A binder at this site on the dihydroorotate dehydrogenase electron transfer subunit from TACK group archaea faces mixed chemistry: an exposed strand offers backbone hydrogen bonds, with hydrophobic side chains beside it and charges of both signs around it. Our binder is a nanobody. Every structure and binding effect here is computed, not measured.

Target: MYKKGVLEEVEEINENVRLFKIKHEISADPGQYILIWAPGIGEAPFSISDLYEDVFELLIAKKGKVTGYLFERKPNDIIRFRGPYGRGFSIVKGRAMLIGGGYGAAPFPLLMRRLKEVGSRVDVFLGFKDRGSAIKLKILESMAEKIVITTEDGSMGVKGVITDVIPDSGYDLAYICGKERMAYEILRKIKIDAEVSLERIMRCGLGICGSCALNGFRVCVDGPVFRGKDLMISGEFGKFWRGMNGRKEPI

Starting nanobody: QVQLQESGGGLVQPGGSLRLSCAASGLTFSYHTMGWFRQAPGKEREFVAMITSDDDITDYADSVKGRFTISRDNGKNTVYLQMDSLKPEDTAVYYCAASKYDWPGVRDPELYSSWGQGTQVTVSS

Predicted structure:
């Protein structure tokens, strides 16, 4: 059931975000996720950030007990996981717009590799609260044609939120990763076809328990990547999330 | 592989003018924000001016605003810095730089990945 990866390296990106390099051979599409098991604590989903040979990478923000457990791990520790699971991103040929909020840019390295393999142009738009929370990945600089950053306090890049700077047209597909409210606001603005990576509470990863439910979808198997059009017909998207018991709660 | 070559520096009297040029190769010039930075002896490298890639929006350090003008010619892969009303305080090595970060006010030198060798500007009394 659980696979065993060896933690090879942890790189500090900022005070709250780290890049984990884990040795285990996997095959994954950008946008797919794994579930990491923290013994005695629980499981949490993590998007695959990058992938090469027998190493995969995860970009992890410290947010709760499972990520706290992971932040205490040392090189050579065993990481227990299952997956990959879910539906990944489509790979458009043409102009791609990648829009990330916070650590939501996690799937972008692998996604950009696949986009560049088919000759696509990639522009990246990233939004953060401030300079200290900004995530700058060298791999994104190497593969992107253009990078735009916003911070809510204006300490880096353009002051404001990502919707203040993104074009509403001129791209073949938009790729949106981050908080659900941000994704909702972007989808209201743009006239570009879009795919959105959603984060919901996931327990089973097999579509059984219902904790990941959204408007008749099970994010763990039907997503986590959805077409923007499908999400916007939902009365639930951008407005509510589900707690550990499966009940709707306001965002 | 990316090369930025500055030219046009020299010795000038206070109140005089110089025009710096920076020719770029090995990059897609029209996709890059271009900037000018300077470094006086014993001081840190400081921002002078920048121009965005597609829409030619400019930004200037307060110390040069109204005196310096940045411009670009995408057909020649060249960025320019017209320096008027020069002061002794403008004496420095001037560096051309390129960045994939593209918004008005890209001032942080850490955001520029490509740099020229520099050209000396000396304003003497």
């Amino acid at each position: 059931m659980y696979k065993k990866g060896v933690l090879e390296e942890v790189e500090e990106i900022n005070e709250n975000v780290r890049l984990f390099k884990i040795k285990h051979e996997i095959s994954a599409d950008p946008g797919q996720y794994i579930l990491i098991w923290a013994p005695g604590i629980g499981e949490a989903p993590f998007s695959i950030s990058d992938l090469y040979e027998d190493v995969f990478e995860l970009l992890i923000a410290k947010k709760g007990k499972v990520t706290g457990y992971l932040f205490e791990r040392k090189p050579n520790d065993i990481i227990r996981f299952r997956g990959p699971y879910g539906r990944g991103f489509s790979i458009v040929k043409g102009r791609a717009m990648l829009i990330g909020g916070g650590y939501g840019a996690a799937p972008f390295p692998l996604l950009m590799r696949r986009l560049k393999e088919v000759g696509s142009r990639v522009d990246v738009f990233l939004g953060f609260k401030d300079r200290g929370s900004a995530i700058k990945l060298k791999i994104l600089e190497s593969m992107a044609e253009k990078i735009v950053i916003t911070t809510e306090d204006g300490s880096m890049g353009v002051k404001g939120v990502i919707t203040d700077v993104i074009p509403d047209s001129g791209y073949d597909l938009a790729y949106i990763c981050g908080k659900e409210r941000m994704a909702y606001e972007i989808l209201r603005k743009i006239k570009i076809d879009a795919e959105v990576s959603l984060e919901r509470i996931m327990r089973c990863g097999l579509g059984i328990c219902g904790s990941c439910a959204l408007n008749g979808f099970r994010v763990c198997v039907d997503g986590p990547v959805f077409r923007g059009k499908d999400l916007m017909i939902s009365g639930e998207f951008g407005k509510f999330w589900r707690g550990m018991n499966g009940r709707k709660e306001p965002i | 592989q990316v090369q930025l070559q500055e030219s046009g520096g020299g010795l000038v009297q206070p109140g005089g003018s110089l025009r710096l040029s920076c020719a770029a190769s090995g990059l897609t010039f029209s996709y890059h924000t271009m900037g000018w930075f300077r470094q006086a002896p014993g001081k840190e490298r400081e921002f002078v001016a920048m121009i965005t890639s597609d829409d030619d929006i400019t930004d200037y350090a307060d110390s040069v605003k109204g005196r310096f003008t940045i411009s670009r010619d995408n057909g020649k892969n060249t960025v320019y810095l017209q320096m008027d009303s020069l002061k002794p305080e403008d004496t420095a090595v001037y560096y051309c730089a390129a960045s994939k970060y593209d918004w008005p006010g890209v001032r942080d030198p850490e955001l520029y990945s490509s740099w020229g060798q520099g050209t000396q500007v000396t304003v003497s009394s």

Numbering is sequential along each chain, with no antibody scheme. At the start, CDR3 residues K100 and D102 pair their backbones with target I147, while Y101 and W103 cover nearby hydrophobic surface. Each step alters the parent, the best design so far.

## Step 1: Y101→R, D108→M, L111→I

Honestly, this triple mutant looks like a step backward in the prediction. In the parent, Y101 hydrogen-bonds to target E141 and lies against I147 and I149, D108 pairs with target R131, and L111 grazes target K136. The variant cannot be placed reliably, and no single change can be blamed.

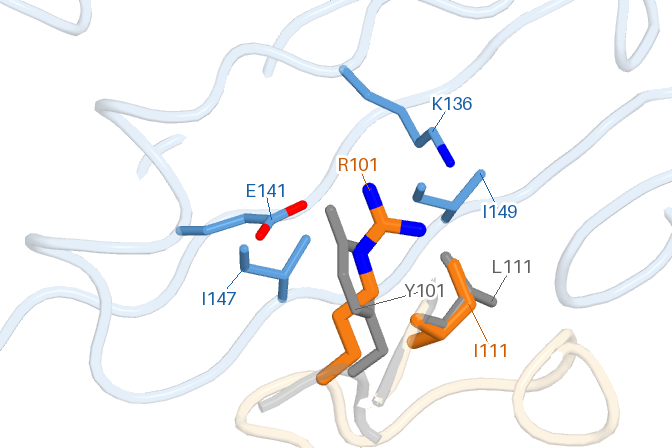
Y101→R and L111→I overlaid on the parent's pose, with old side chains gray, new ones orange, and target K136, E141, I147 and I149 blue. Only one of the repeated predictions is pictured each time, with dashes for its possible hydrogen bonds; a bond that most other predictions lack is treated as absent in the text.

## Step 2: L111→F

All told, the L111→F variant is predicted to bind more strongly. Where leucine only brushes target K136, phenylalanine rests against both K136 and M156, and binder E110 gains a salt bridge to K136. A broad ring probably suits the long, flexible chains of lysine and methionine. This becomes the parent.

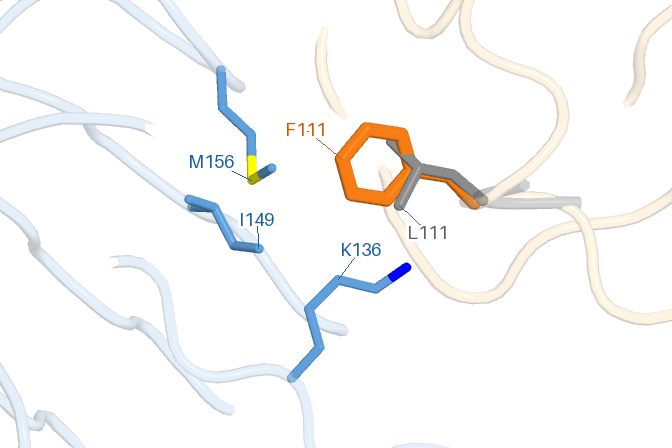
L111→F beside target K136, I149 and M156.

## Step 3: F111→Q

If F111→Q is introduced, binding is expected to weaken sharply. No dependable binding mode emerges; a polar amide is presumably a poor substitute for the ring against target K136 and M156.

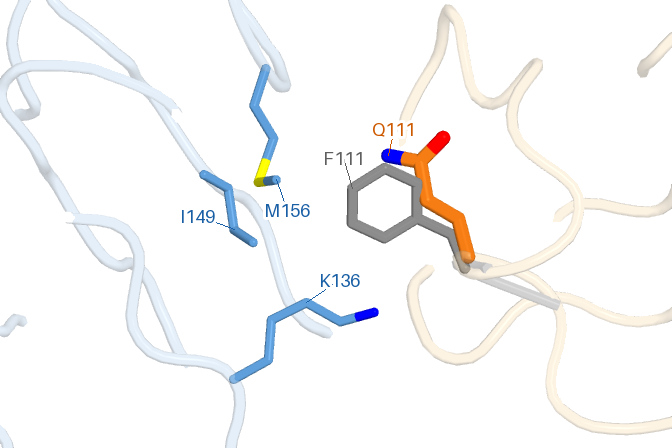
F111→Q overlaid on the parent's pose, near target K136, I149 and M156.

## Step 4: F111→T

Once F111→T is made, the modelled interaction is badly undermined. The binder's placement is again uncertain. Short, branched threonine probably cannot span target K136 and M156, so F111 stays.

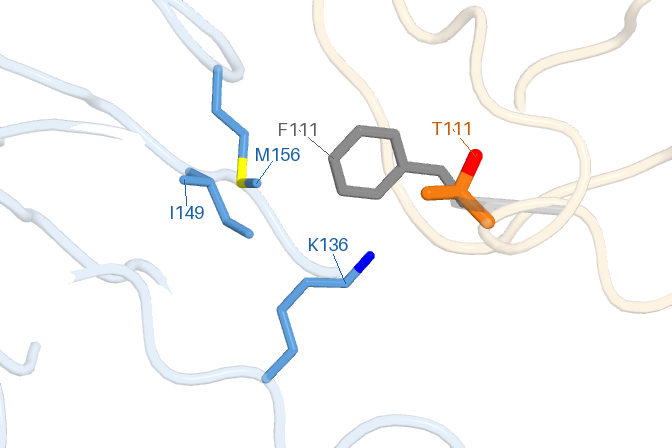
F111→T with target K136, I149 and M156.

## Step 5: D102→W

Let's talk about D102→W. It leaves predicted binding about the same. Tryptophan keeps the backbone bond to target I147 and the packing against K146, but trades the K146 salt bridge for contact with V148, which binder W103 loses. Gains and losses may cancel, and the parent stands.

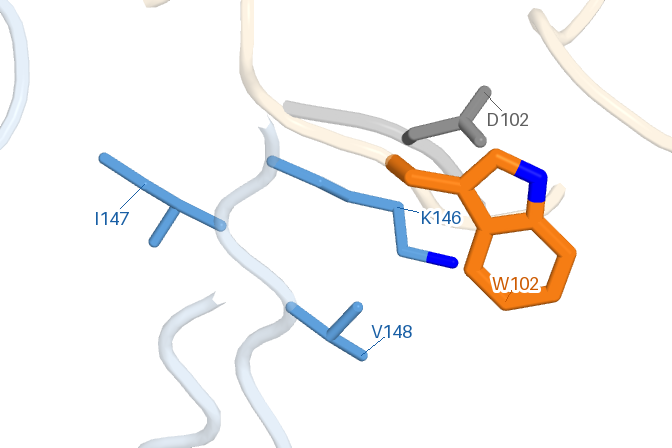
D102→W along target K146, I147 and V148.

## Step 6: Y31→R, D102→W, E110→L

Against the target, this variant performs far better than the parent in the prediction. In CDR1, Y31 lies against target R121 and E145, hydrogen-bonding to the former. R31 instead forms salt bridges with target D123 and E145, despite the nearby positive charges of R95 and K146.

W102 covers target K146, V148 and V158, while binder W103 leaves the valines and gains target M156. L110 gives up glutamate's salt bridges to target R131 and K136 and leans on K136. Since D102→W alone is neutral, the new charge pairing is a plausible explanation, but it is not isolated. All three changes carry forward.

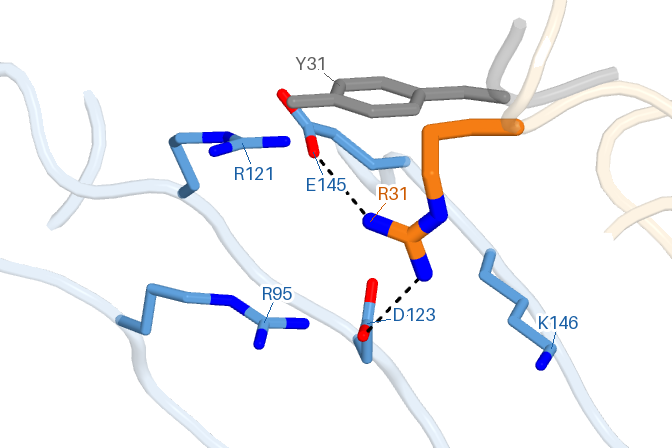
Y31→R among target R95, R121, D123, E145 and K146.

## Step 7: R31→Y, K100→R, W103→F

This mutant looks like a large step backward in predicted binding. It removes R31's salt bridges, shrinks the ring lying on target I149, M156 and G157, and replaces the lysine that hydrogen-bonds to the backbone of target E141, S142 and A144. Arginine may fit that cluster of carbonyls poorly, but there is no reliable complex and the effects cannot be separated.

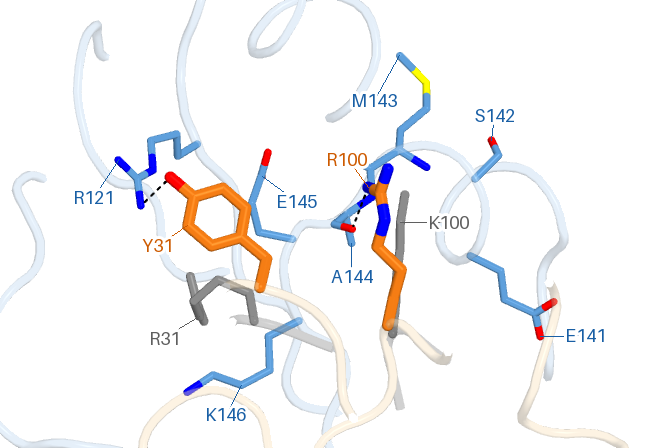
K100→R and R31→Y near target R121 and E141 through K146.

## Step 8: F111→L

All told, the F111→L variant is predicted to bind much more weakly, and it finds no convincing placement. Leucine is hydrophobic too, so the surface at target K136 and M156 seems to call for a ring's size and flatness as well.

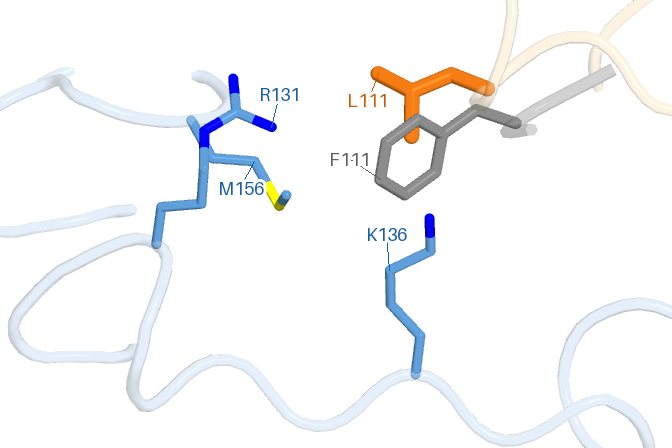
F111→L beside target R131, K136 and M156.

## Step 9: S53→N

If S53→N is introduced into CDR2, binding is expected to weaken greatly. Serine just grazes target K146, and asparagine makes no lasting contact. Binder R31 also ceases to sit near the like charge of K146. These contacts do not explain so large a loss.

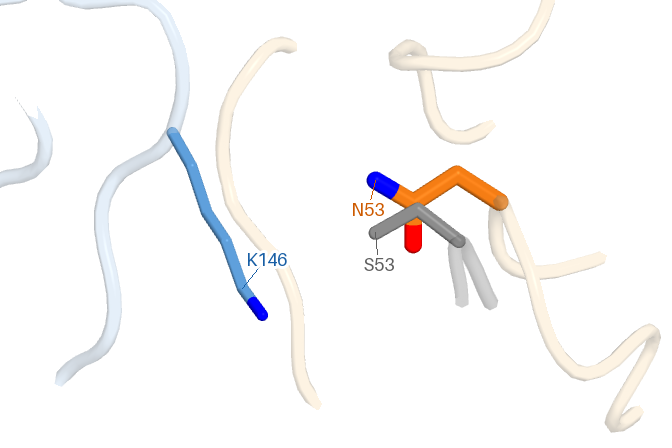
S53→N near target K146.

## Step 10: F111→Y

Once F111→Y is made, the modelled interaction is preserved. Tyrosine lies against target K136 and M156 just as phenylalanine does, which supports the idea that the ring is what matters. The hydroxyl adds nothing evident, and the parent keeps F111.

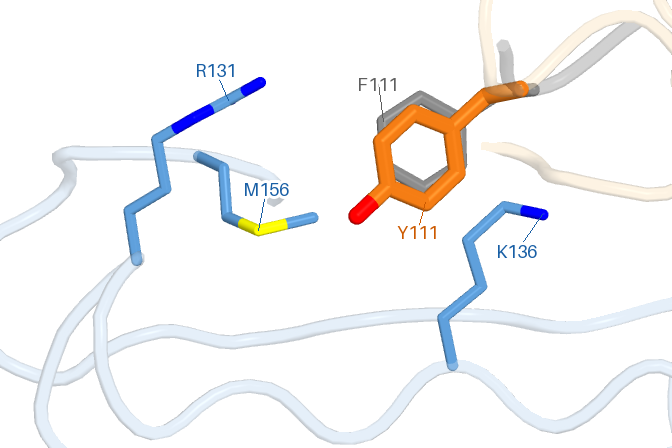
F111→Y with target R131, K136 and M156.

## Step 11: S53→G, W103→L, L110→G

Let's talk about these changes together. They hurt predicted binding. L103 loses tryptophan's hold on target I149, M156 and G157, G53 makes no stable contact, and G110 only skims target K136, which binder F111 no longer covers. Binder W102, P104 and V106 pick up target V165, V158 and G157 respectively, apparently without compensating. The missing indole is a likely contributor, though it is not the only change.

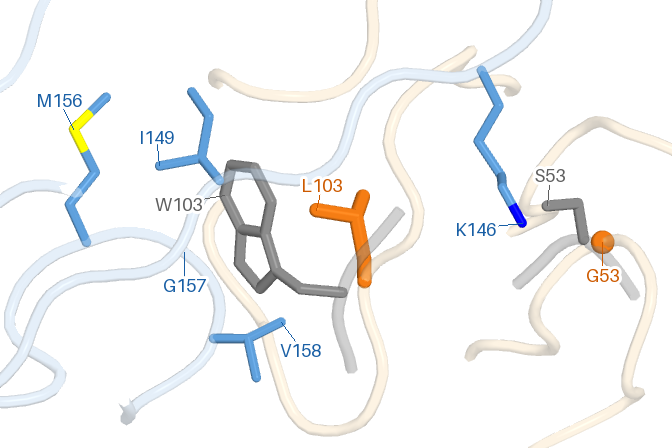
W103→L and S53→G with target K146, I149 and M156 through V158.

## Step 12: W103→N

Against the target, the W103→N variant is predicted to perform far worse than the parent. Its position on the target is unresolved. This change isolates W103: a small polar amide presumably cannot replace a broad indole over target I149, M156 and G157.

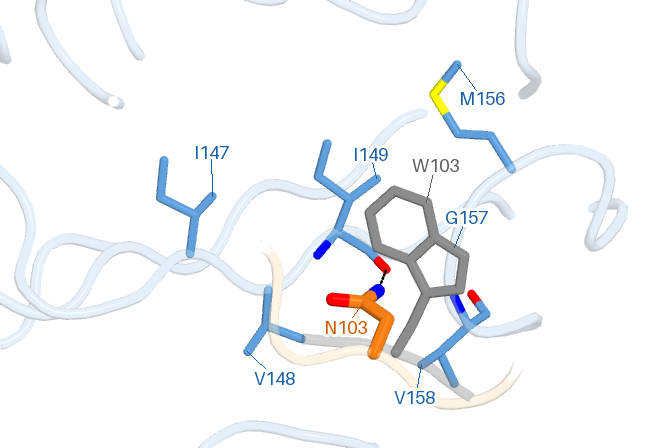
W103→N near target I147 through I149 and M156 through V158.

## Step 13: L110→A

Honestly, the L110→A mutant looks like a wash in the prediction. Leucine's packing against target K136 gives way to a backbone hydrogen bond to the same residue, so bulk seems dispensable here. The parent keeps L110.

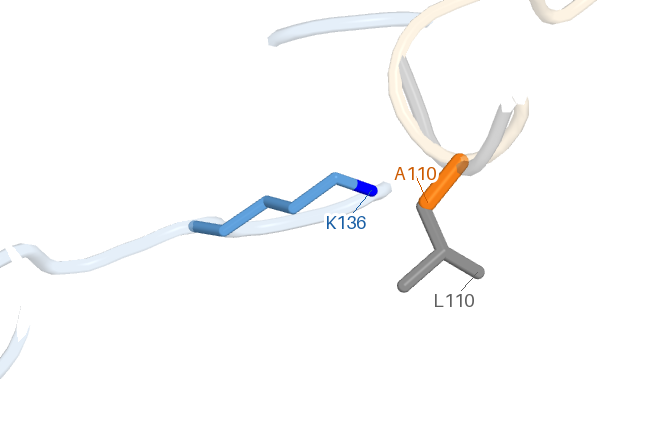
L110→A beside target K136.

## Step 14: D54→N

All told, the D54→N variant is computed to bind far more weakly. In CDR2, D54 forms a salt bridge with target K146, which asparagine hardly contacts. Binder R31 and K100 also lose their packing against target K146 and A144 respectively. Because aspartate and asparagine are similar in size, the lost charge is the likely cause.

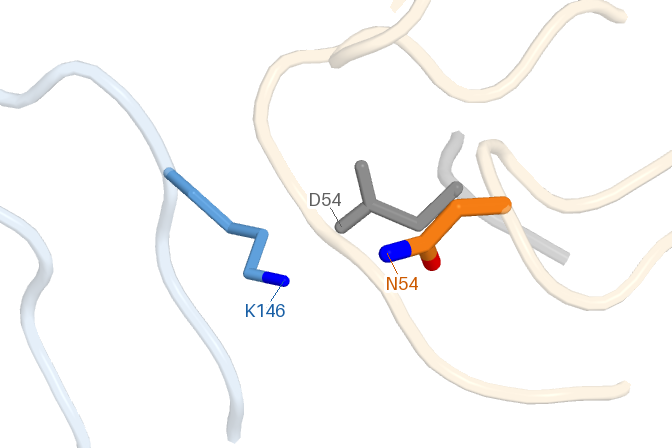
D54→N beside target K146.

## Step 15: D54→I, D108→S, F111→Y

If these changes are introduced, binding is expected to fall steeply, and no trustworthy complex results. The acids that pair with target K146 and R131 are gone. Since F111→Y alone is tolerated, suspicion falls on those losses, consistent with D54→N.

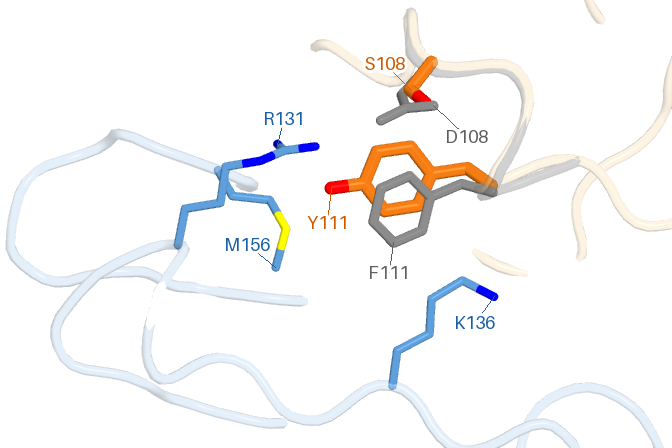
F111→Y and D108→S overlaid on the parent's pose, near target R131, K136 and M156.

## Step 16: L110→S

Once L110→S is made, the predicted interaction stays on par with the parent's. Like alanine, serine exchanges packing for a backbone hydrogen bond to target K136, suggesting that modest polarity is also acceptable here. L110 is retained.

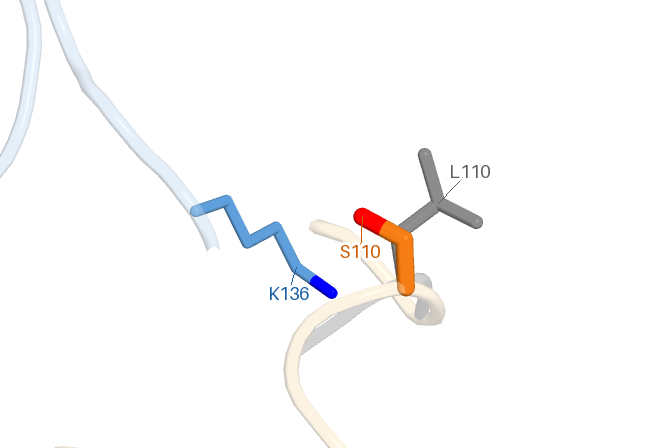
L110→S beside target K136.

## Step 17: D108→E

Let's talk about D108→E. It helps predicted binding. Both acids form a salt bridge from CDR3 to target R131, so the contacts alone do not explain the gain. Glutamate's extra methylene may allow a more comfortable geometry. The change is kept.

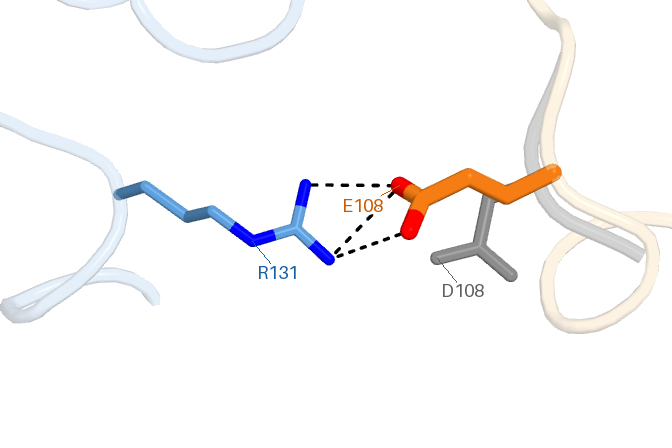
D108→E beside target R131.

## What the predictions favor

The best design carries Y31→R, D102→W, D108→E, E110→L and L111→F. It is predicted to bind far better than the start, with a confidently modelled interface.

Final nanobody: QVQLQESGGGLVQPGGSLRLSCAASGLTFSRHTMGWFRQAPGKEREFVAMITSDDDITDYADSVKGRFTISRDNGKNTVYLQMDSLKPEDTAVYYCAASKYWWPGVREPLFYSSWGQGTQVTVSS

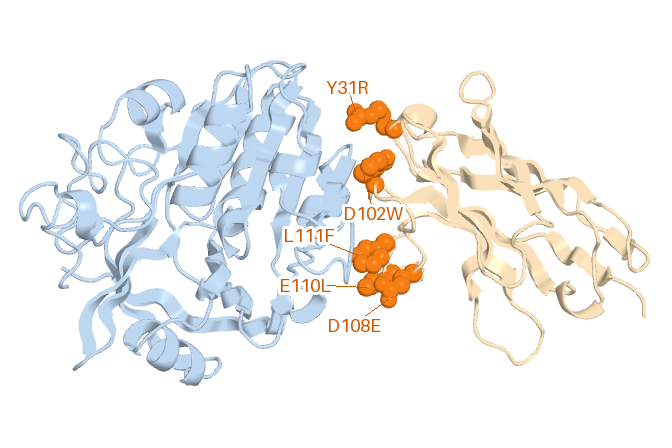
The final complex, with the target pale blue, the binder pale orange and side chains that differ from the start as orange spheres.

The predictions favor a CDR3 that pairs its backbone with target I147 through positions 100 and 102 and lays aromatic rings alongside: tryptophan at 103 over target I149, M156 and G157, and phenylalanine or tyrosine at 111 against target K136 and M156. Binder K100 and Y101 seem worth keeping, though neither is changed alone.

Around this core, they favor complementary charges: aspartate at 54 for target K146, glutamate at 108 for target R131 and, on the evidence of a combined change only, arginine at 31 for target D123 and E145. Binder position 102 accepts aspartate or tryptophan, and 110 accepts leucine, alanine or serine. The changes to avoid, by these predictions, are removing the ring at 103 or 111, neutralizing 54, and placing asparagine at 53.